Biochemist: The binder covers a patch of strands and neighbouring loops on a Velvet domain-containing protein from Trichosporonaceae.

The target sequence is: MSAGASAAVTPDRASESARSTENDKEARKRWEARRQAYSHLALVLCQQPQRARLCSFKEENETIDRRPVDPPPVLELISDDGHYPDLLDSTQFFIRASLVSKDPVSFEDGKPFYQPQVTQSGAEATAGDVIQTPERLRHMDGTPGALCIFAKLSVRLPGPFRLKFTLYETSADGLSEICDTVSDVFEVYSPKQFKGMHESTPLTRHLATQGLKVKIRQGNDSQSKGPCPDQQRLIRRNAG

The starting design, a 77-residue minibinder, is: MKKFFKKFLNKLKKKKKKKVYVEMAQEIAKANKEELEEALEDLEELEEESEDPEVSELIKPLINVIKFFMRSIEKRQ

The predicted pose of the binder on its target:
Amino acid sequence: MSAGASAAVTPDRASESARSTENDKEARKRWEARRQAYSHLALVLCQQPQRARLCSFKEENETIDRRPVDPPPVLELISDDGHYPDLLDSTQFFIRASLVSKDPVSFEDGKPFYQPQVTQSGAEATAGDVIQTPERLRHMDGTPGALCIFAKLSVRLPGPFRLKFTLYETSADGLSEICDTVSDVFEVYSPKQFKGMHESTPLTRHLATQGLKVKIRQGNDSQSKGPCPDQQRLIRRNAG
Amino acid sequence: MKKFFKKFLNKLKKKKKKKVYVEMAQEIAKANKEELEEALEDLEELEEESEDPEVSELIKPLINVIKFFMRSIEKRQ
């Protein structure tokens, strides 16, 4: 970190002065007030991930077709009082998708804690479009909701995992975590073991009609068959 | 890095602020630590030199996103 910037944050992780200790207490107080202001918000999964093809490190930087998590996870931001704050129009909020362990590694007050996953180099194990914002969209029954879809999310580790989705607010003090939720377990297959994408769900198709950039996969006989002739058609029956 | 910086400015002229913010945050989320350090330096310089308040208003959240991902990487090591 450059020492020349007037507003630069020091790169050290520790403080030795009493002034630094008082700054920590003030930052914690502001953090707690901000979390209380948003305590009425929660994230829920409307569409769970079920499978993914391992995204190799080389494919992340190329134009080669990258297989996203399938079906694409869909999140809704729920407001207990039925009101959505101006966050839907703000550039200060986002939802981040990260990879966590299948099994909890500890429990805090009965809530499971899942181990964050990183690559061998320490990079994030999710790839692609790992950040989204909630949008004013409509559910399939026509009711309005604050929804987002992770249509271009990929994973760089093979095996069973869960996705964690966290809503953050940026502020003068940095990022504040507002709320989170964790998906069901899904499997990330090696390319050799991956049996292909399934037909887009009804929810994915519905959201695509509202102007979201989502690729739609058909389940009829256009060109979705072919890689496995001896077992064709079995997996394409389960759309939606 | 200058590629991130050029991409940010080009998109700001063509798109709404929210879409630019999300797209730039996506690029930040993809970067390794060295790329984040370069991007941070570039954005801090742009914030100091920019006379356009619209640009400055978008830079601060992106700087915070960069710092978040840098801290996240450090915690895992």

How do they meet?

Structural biologist: The binder's second helix lies along the target loop from Asp129 to Pro134. Its fourth helix covers the target's Phe94, Arg96, Tyr168 and Leu175 and reaches Glu124. All the structures, and every verdict on binding, come from prediction rather than measurement. Each mutant is compared with its parent, the best design so far.

Biochemist: What is the expected effect of changing binder glutamine 26 to asparagine?

Structural biologist: It is expected to enhance binding greatly, and this mutant becomes the parent. Either amide, on the second helix, rests against target Asp129 and Ile131 and hydrogen bonds to the backbone of Val130 and Ile131. Asparagine is one methylene shorter, so it may draw the helix closer. That would fit new contacts elsewhere, including binder Tyr21 with target Thr133 and binder Asn64 with target Thr170.

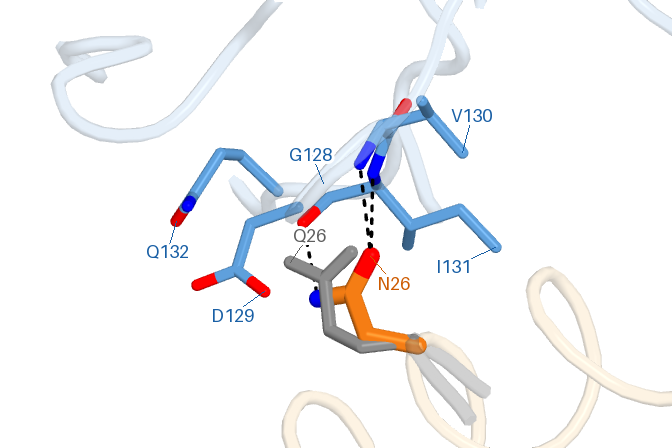
Glutamine 26 to asparagine, with the old side chain in gray, the new one in orange and target residues Gly128 to Gln132 in blue. Each close-up shows one of several predicted models, with close polar atoms joined by dashes; the text goes by what most predictions agree on, which may be fewer bonds.

Biochemist: How would you describe the impact of arginine 76 to serine?

Structural biologist: Negative, most likely, so arginine stays. Near the end of the fourth helix, it forms a salt bridge with target Glu124, touches Ala123 and hydrogen bonds to the Gly122 backbone. Serine, short and uncharged, keeps no lasting contact, which probably loosens this end of the interface.

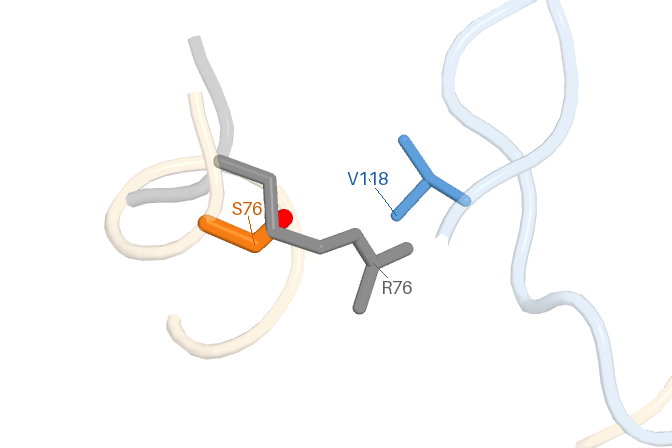
Arginine 76 to serine near target Val118, with the old binder overlaid on the new pose.

Biochemist: Does tyrosine 21 to phenylalanine leave the target bound more firmly?

Structural biologist: Yes, more firmly in the prediction, and it is carried forward. Both rings reach from the second helix to target Thr91, Phe94 and Thr133, so the contacts alone don't explain the gain. Perhaps removing the hydroxyl avoids the cost of partly burying an unpaired polar group.

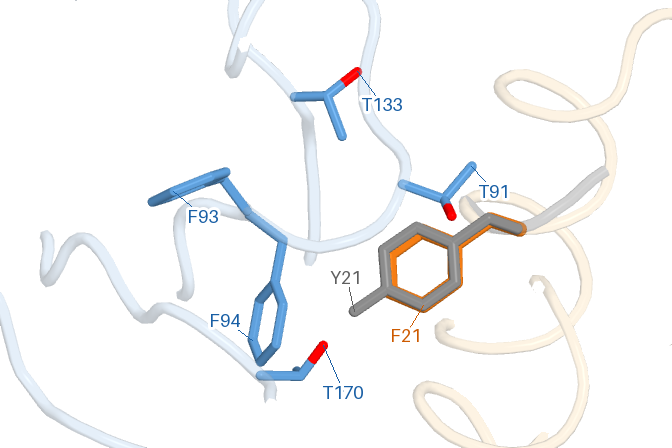
Tyrosine 21 to phenylalanine, with target Thr91, Phe94 and Thr133.

Biochemist: Does serine 72 to threonine leave binding intact?

Structural biologist: Yes, predicted binding is essentially untouched, and the parent stays. The serine, on the fourth helix, hydrogen bonds to target Glu124, whereas threonine only grazes it. That bond seems to contribute little.

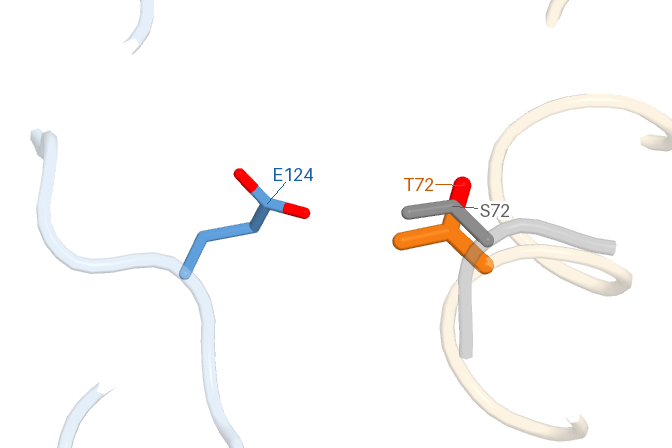
Serine 72 to threonine, with target Glu124.

Biochemist: What happens to affinity with alanine 25 to tryptophan?

Structural biologist: Computed affinity falls sharply, so alanine is kept. Its methyl group, on the second helix, sits against target Ile131. Tryptophan reaches Phe94 as well, but the binder shifts and its Phe21 loses target Phe94 and Thr133. I infer that the indole is too bulky for the space.

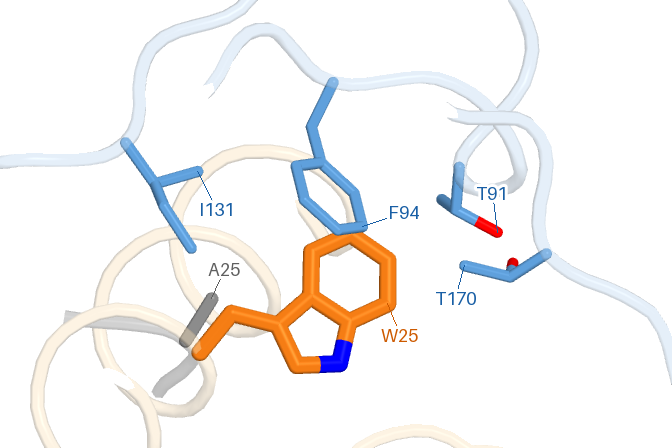
Alanine 25 to tryptophan, with target Thr91, Phe94, Ile131 and Thr170.

Biochemist: What should I expect from lysine 18 to isoleucine?

Structural biologist: It is expected to have no real effect, and is not adopted. This second-helix lysine hydrogen bonds to the target backbone at Leu88 and Pro134 and pairs with Glu135. Isoleucine keeps a contact with Thr133 and leans on Ser90 and Thr91, while binder Lys19 takes over the salt bridge. Those replacements may offset the losses.

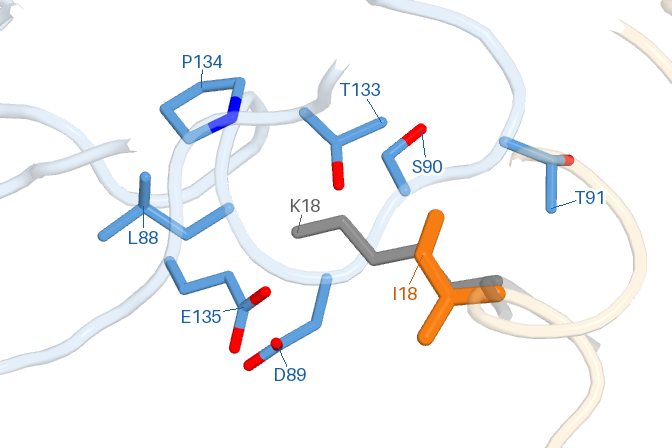
Lysine 18 to isoleucine, with target Leu88 to Thr91 and Thr133 to Glu135.

Biochemist: And the impact of asparagine 26 to serine?

Structural biologist: Strongly negative, most likely, so the parent stands. Asparagine's hydrogen bonds to the backbone of target Val130 and Ile131 disappear, and serine merely brushes the loop. Binder Lys30 also loses its salt bridge to target Asp129. Polarity alone seems insufficient without the reach and geometry of an amide.

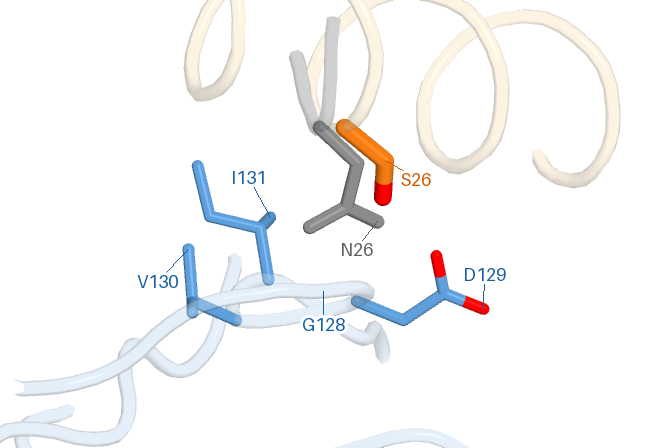
Asparagine 26 to serine, with target Gly128 to Ile131.

Biochemist: Is the target held more firmly with asparagine 26 to methionine?

Structural biologist: No, far less firmly, as modelled, and asparagine remains. Methionine touches only target Asp129, the binder changes position, and its Lys18 loses the salt bridge to target Glu135. Methionine has ample length but no side-chain hydrogen bond donor, which again suggests that this loop needs a partner for its backbone.

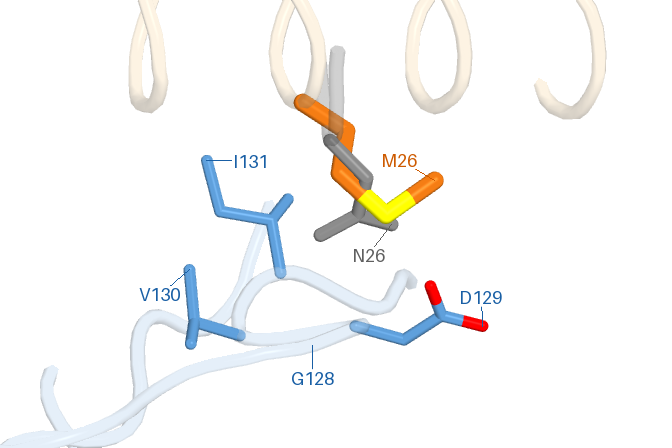
Asparagine 26 to methionine, with target Gly128 to Ile131.

Biochemist: Is binding preserved with proline 61 to glutamine?

Structural biologist: Yes, it is predicted to be essentially unchanged, so the parent stays. Proline, on the fourth helix, scarcely meets target Thr91 and Thr170. Glutamine settles against both, adds Gln92 and hydrogen bonds to Thr91, but binder Phe21 loses target Thr133. A new surface hydrogen bond often just replaces one to water, so extra contacts need not help.

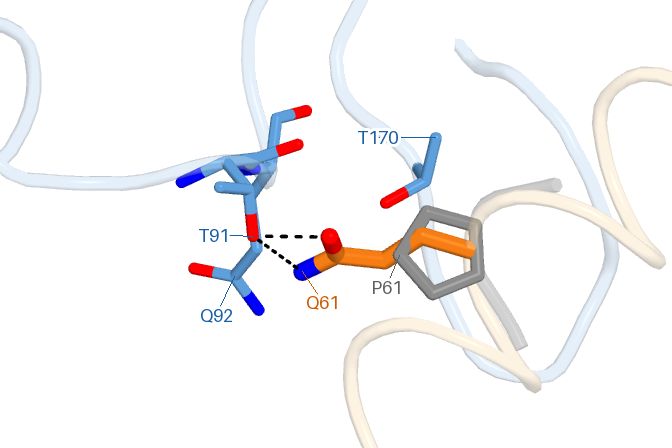
Proline 61 to glutamine, with target Thr91, Gln92 and Thr170.

Biochemist: How does affinity respond to glutamate 57 to lysine?

Structural biologist: Predicted affinity holds steady, and glutamate is retained. Either side chain on the fourth helix only skims target Thr91, so the position is probably too peripheral for its charge to matter.

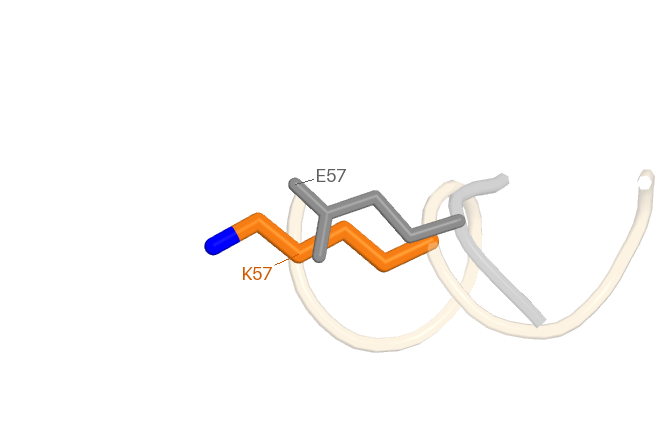
Glutamate 57 to lysine, with no target residue near enough to be drawn.

Biochemist: What is the expected effect of lysine 18 to arginine together with asparagine 26 to leucine?

Structural biologist: The pair is expected to diminish binding greatly, and neither is kept. Arginine preserves the backbone hydrogen bonds to target Leu88 and Pro134 but lacks the Glu135 salt bridge. Leucine touches target Asp129 without bonding to Val130 or Ile131, and binder Phe21 and Ala25 lose packing too. The serine and methionine mutants make me suspect position 26, although this mutant cannot separate the two mutations.

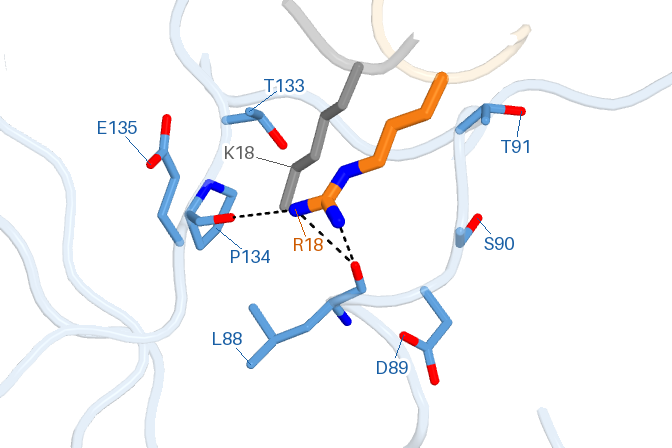
Lysine 18 to arginine, with target Leu88 to Thr91 and Thr133 to Glu135.

Biochemist: How would you judge phenylalanine 68 to glutamine?

Structural biologist: Its predicted impact is negative, so it is dropped. The ring, on the fourth helix, lies against target Arg96, Tyr168 and Leu175. Glutamine keeps Leu175 and hydrogen bonds to Arg96, but gives up Tyr168. A polar bond apparently does not repay the loss of nonpolar cover here.

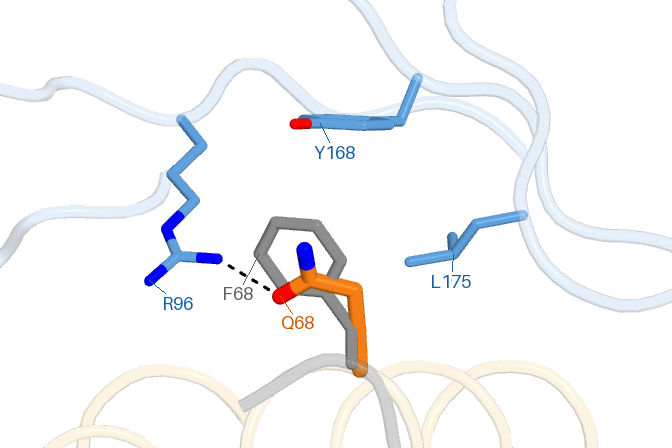
Phenylalanine 68 to glutamine, with target Arg96, Tyr168 and Leu175.

Biochemist: Does combining proline 61 to asparagine with phenylalanine 68 to methionine hold the target more firmly?

Structural biologist: Yes, more firmly by prediction, and this double mutant becomes the parent. Where proline hardly made contact, Asn61 hydrogen bonds to target Thr91 and Thr170. Met68, nonpolar and flexible, keeps the ring's partners and adds target Phe94. Between them, binder Asn64 gains hydrogen bonds to target Thr170 and the Gly174 backbone. Neither mutation appears alone, so the credit belongs to the pair.

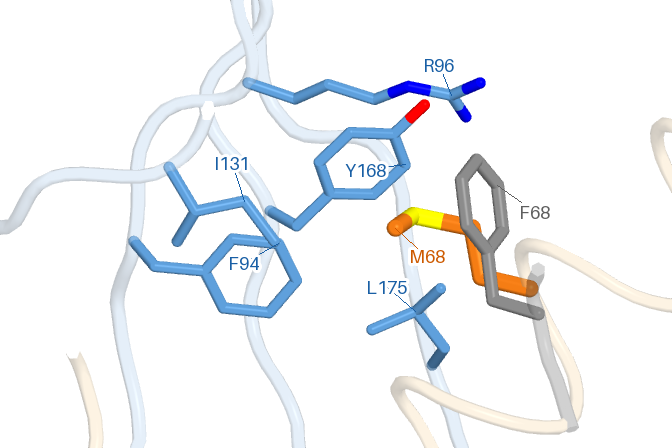
Phenylalanine 68 to methionine, with target Phe94, Arg96, Tyr168 and Leu175.

Biochemist: Does serine 72 to glutamate leave binding intact?

Structural biologist: Yes, modelled binding is about the same, and serine stays. In this parent it hydrogen bonds to target Arg96. Glutamate makes a salt bridge there instead, but also approaches the negatively charged target Glu124, so attraction and repulsion may cancel.

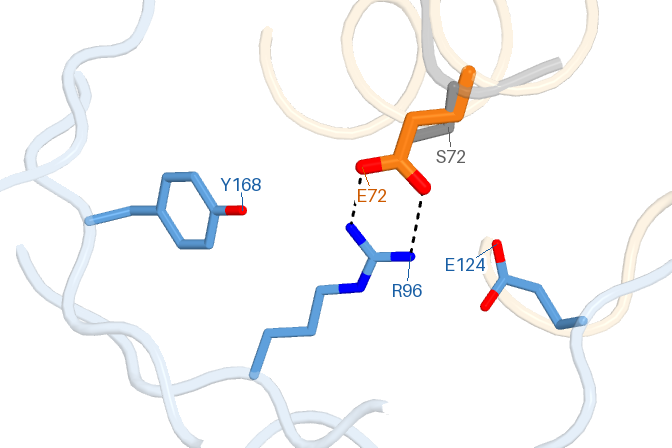
Serine 72 to glutamate, with target Arg96, Glu124 and Tyr168.

Biochemist: What happens to affinity when alanine 25 to leucine is introduced?

Structural biologist: Predicted affinity falls steeply, and the parent is unchanged. Leucine adds target Phe94 to alanine's contact with Ile131, yet binder Asn61 loses a hydrogen bond to target Thr91, and binder Asn64 loses its bond to target Gly174. As with tryptophan, extra bulk seems to disturb the fit elsewhere.

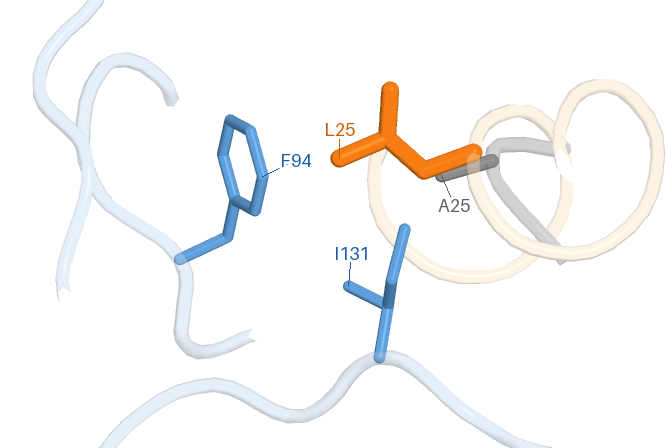
Alanine 25 to leucine, with target Phe94 and Ile131.

Biochemist: What effect do you expect from leucine 58 to isoleucine?

Structural biologist: No appreciable effect on binding is expected, so leucine remains. Both isomers sit on the fourth helix at the fringe of target Thr91. The bond from binder Asn64 to target Gly174 disappears here too, suggesting that its loss alone costs little.

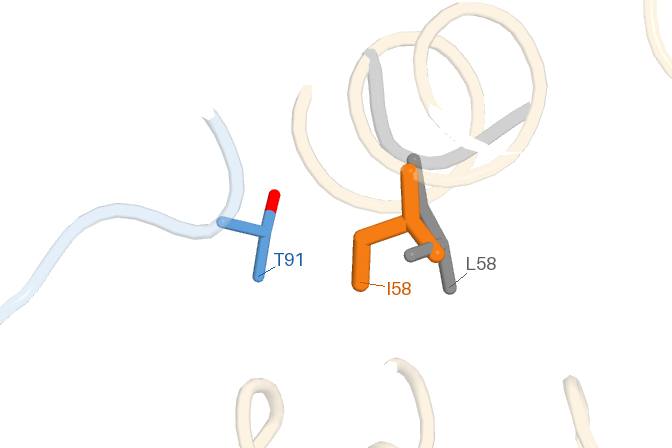
Leucine 58 to isoleucine, with target Thr91.

Biochemist: How would you describe the impact of leucine 62 to valine?

Structural biologist: Positive, most likely, and this mutant is the new parent. Neither side chain at this fourth-helix position makes sustained contact with the target, and binder Phe21 and Asn61 actually lose contacts with target Thr91. The interface doesn't explain the gain. A smaller residue might adjust the binder's own packing, but that is conjecture.

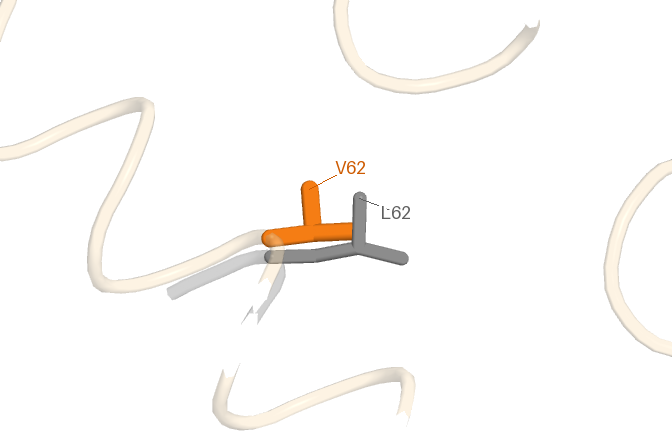
Leucine 62 to valine, with no target residue near enough to be drawn.

Biochemist: On this parent, does alanine 25 to leucine leave the target bound more firmly?

Structural biologist: No, much less firmly in the prediction, so alanine stays. Leucine again reaches target Phe94 as well as Ile131, while binder Phe21 loses target Thr133 and binder Asn64 loses its bond to target Gly174 and its contact with Leu175. The space still appears too tight.

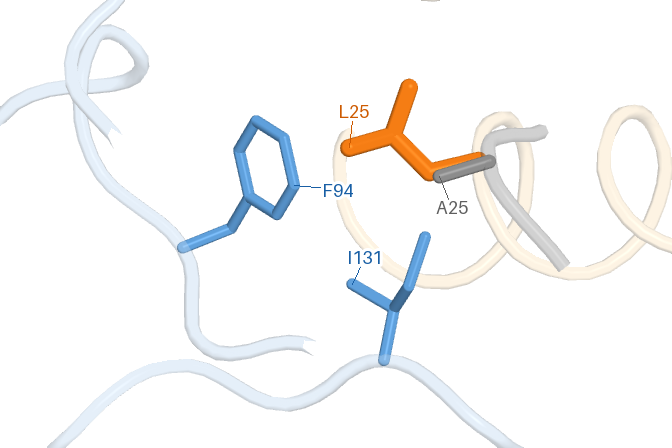
Alanine 25 to leucine, with target Phe94 and Ile131.

Biochemist: Which design is best overall?

Structural biologist: The one combining glutamine 26 to asparagine, tyrosine 21 to phenylalanine, proline 61 to asparagine, phenylalanine 68 to methionine and leucine 62 to valine. It is predicted to bind far better than the starting design, and its interface is modelled with confidence.

Its sequence is: MKKFFKKFLNKLKKKKKKKVFVEMANEIAKANKEELEEALEDLEELEEESEDPEVSELIKNVINVIKMFMRSIEKRQ

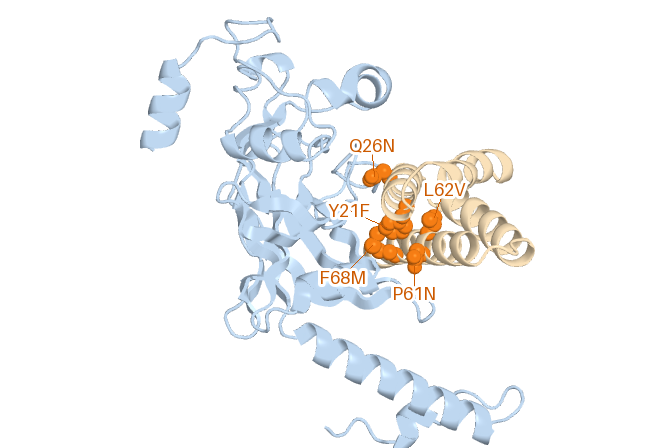
The whole final complex, with the target in pale blue, the binder in pale orange and the side chains that differ from the start as orange spheres.

Biochemist: So what does this target want from a binder?

Structural biologist: On the second helix, the predictions favor a short amide, Asn26, bonding to the backbone of target Val130 and Ile131. Beside it they favor a small Ala25 against target Ile131, and a plain aromatic ring, Phe21, against target Phe94 and Thr133.

On the fourth helix, they favor a nonpolar side chain at 68 over target Arg96, Tyr168 and Leu175, best as methionine paired with Asn61, which joins binder Asn64 in bonding to target Thr170. They also favor the long, positive Arg76 facing target Glu124, and valine at 62 for reasons that remain unclear. Binder positions 18, 57, 58 and 72 tolerate the single mutations examined without benefiting.

They argue against bulk at 25, giving up the amide at 26, a polar replacement such as glutamine at 68, and trimming Arg76 to serine.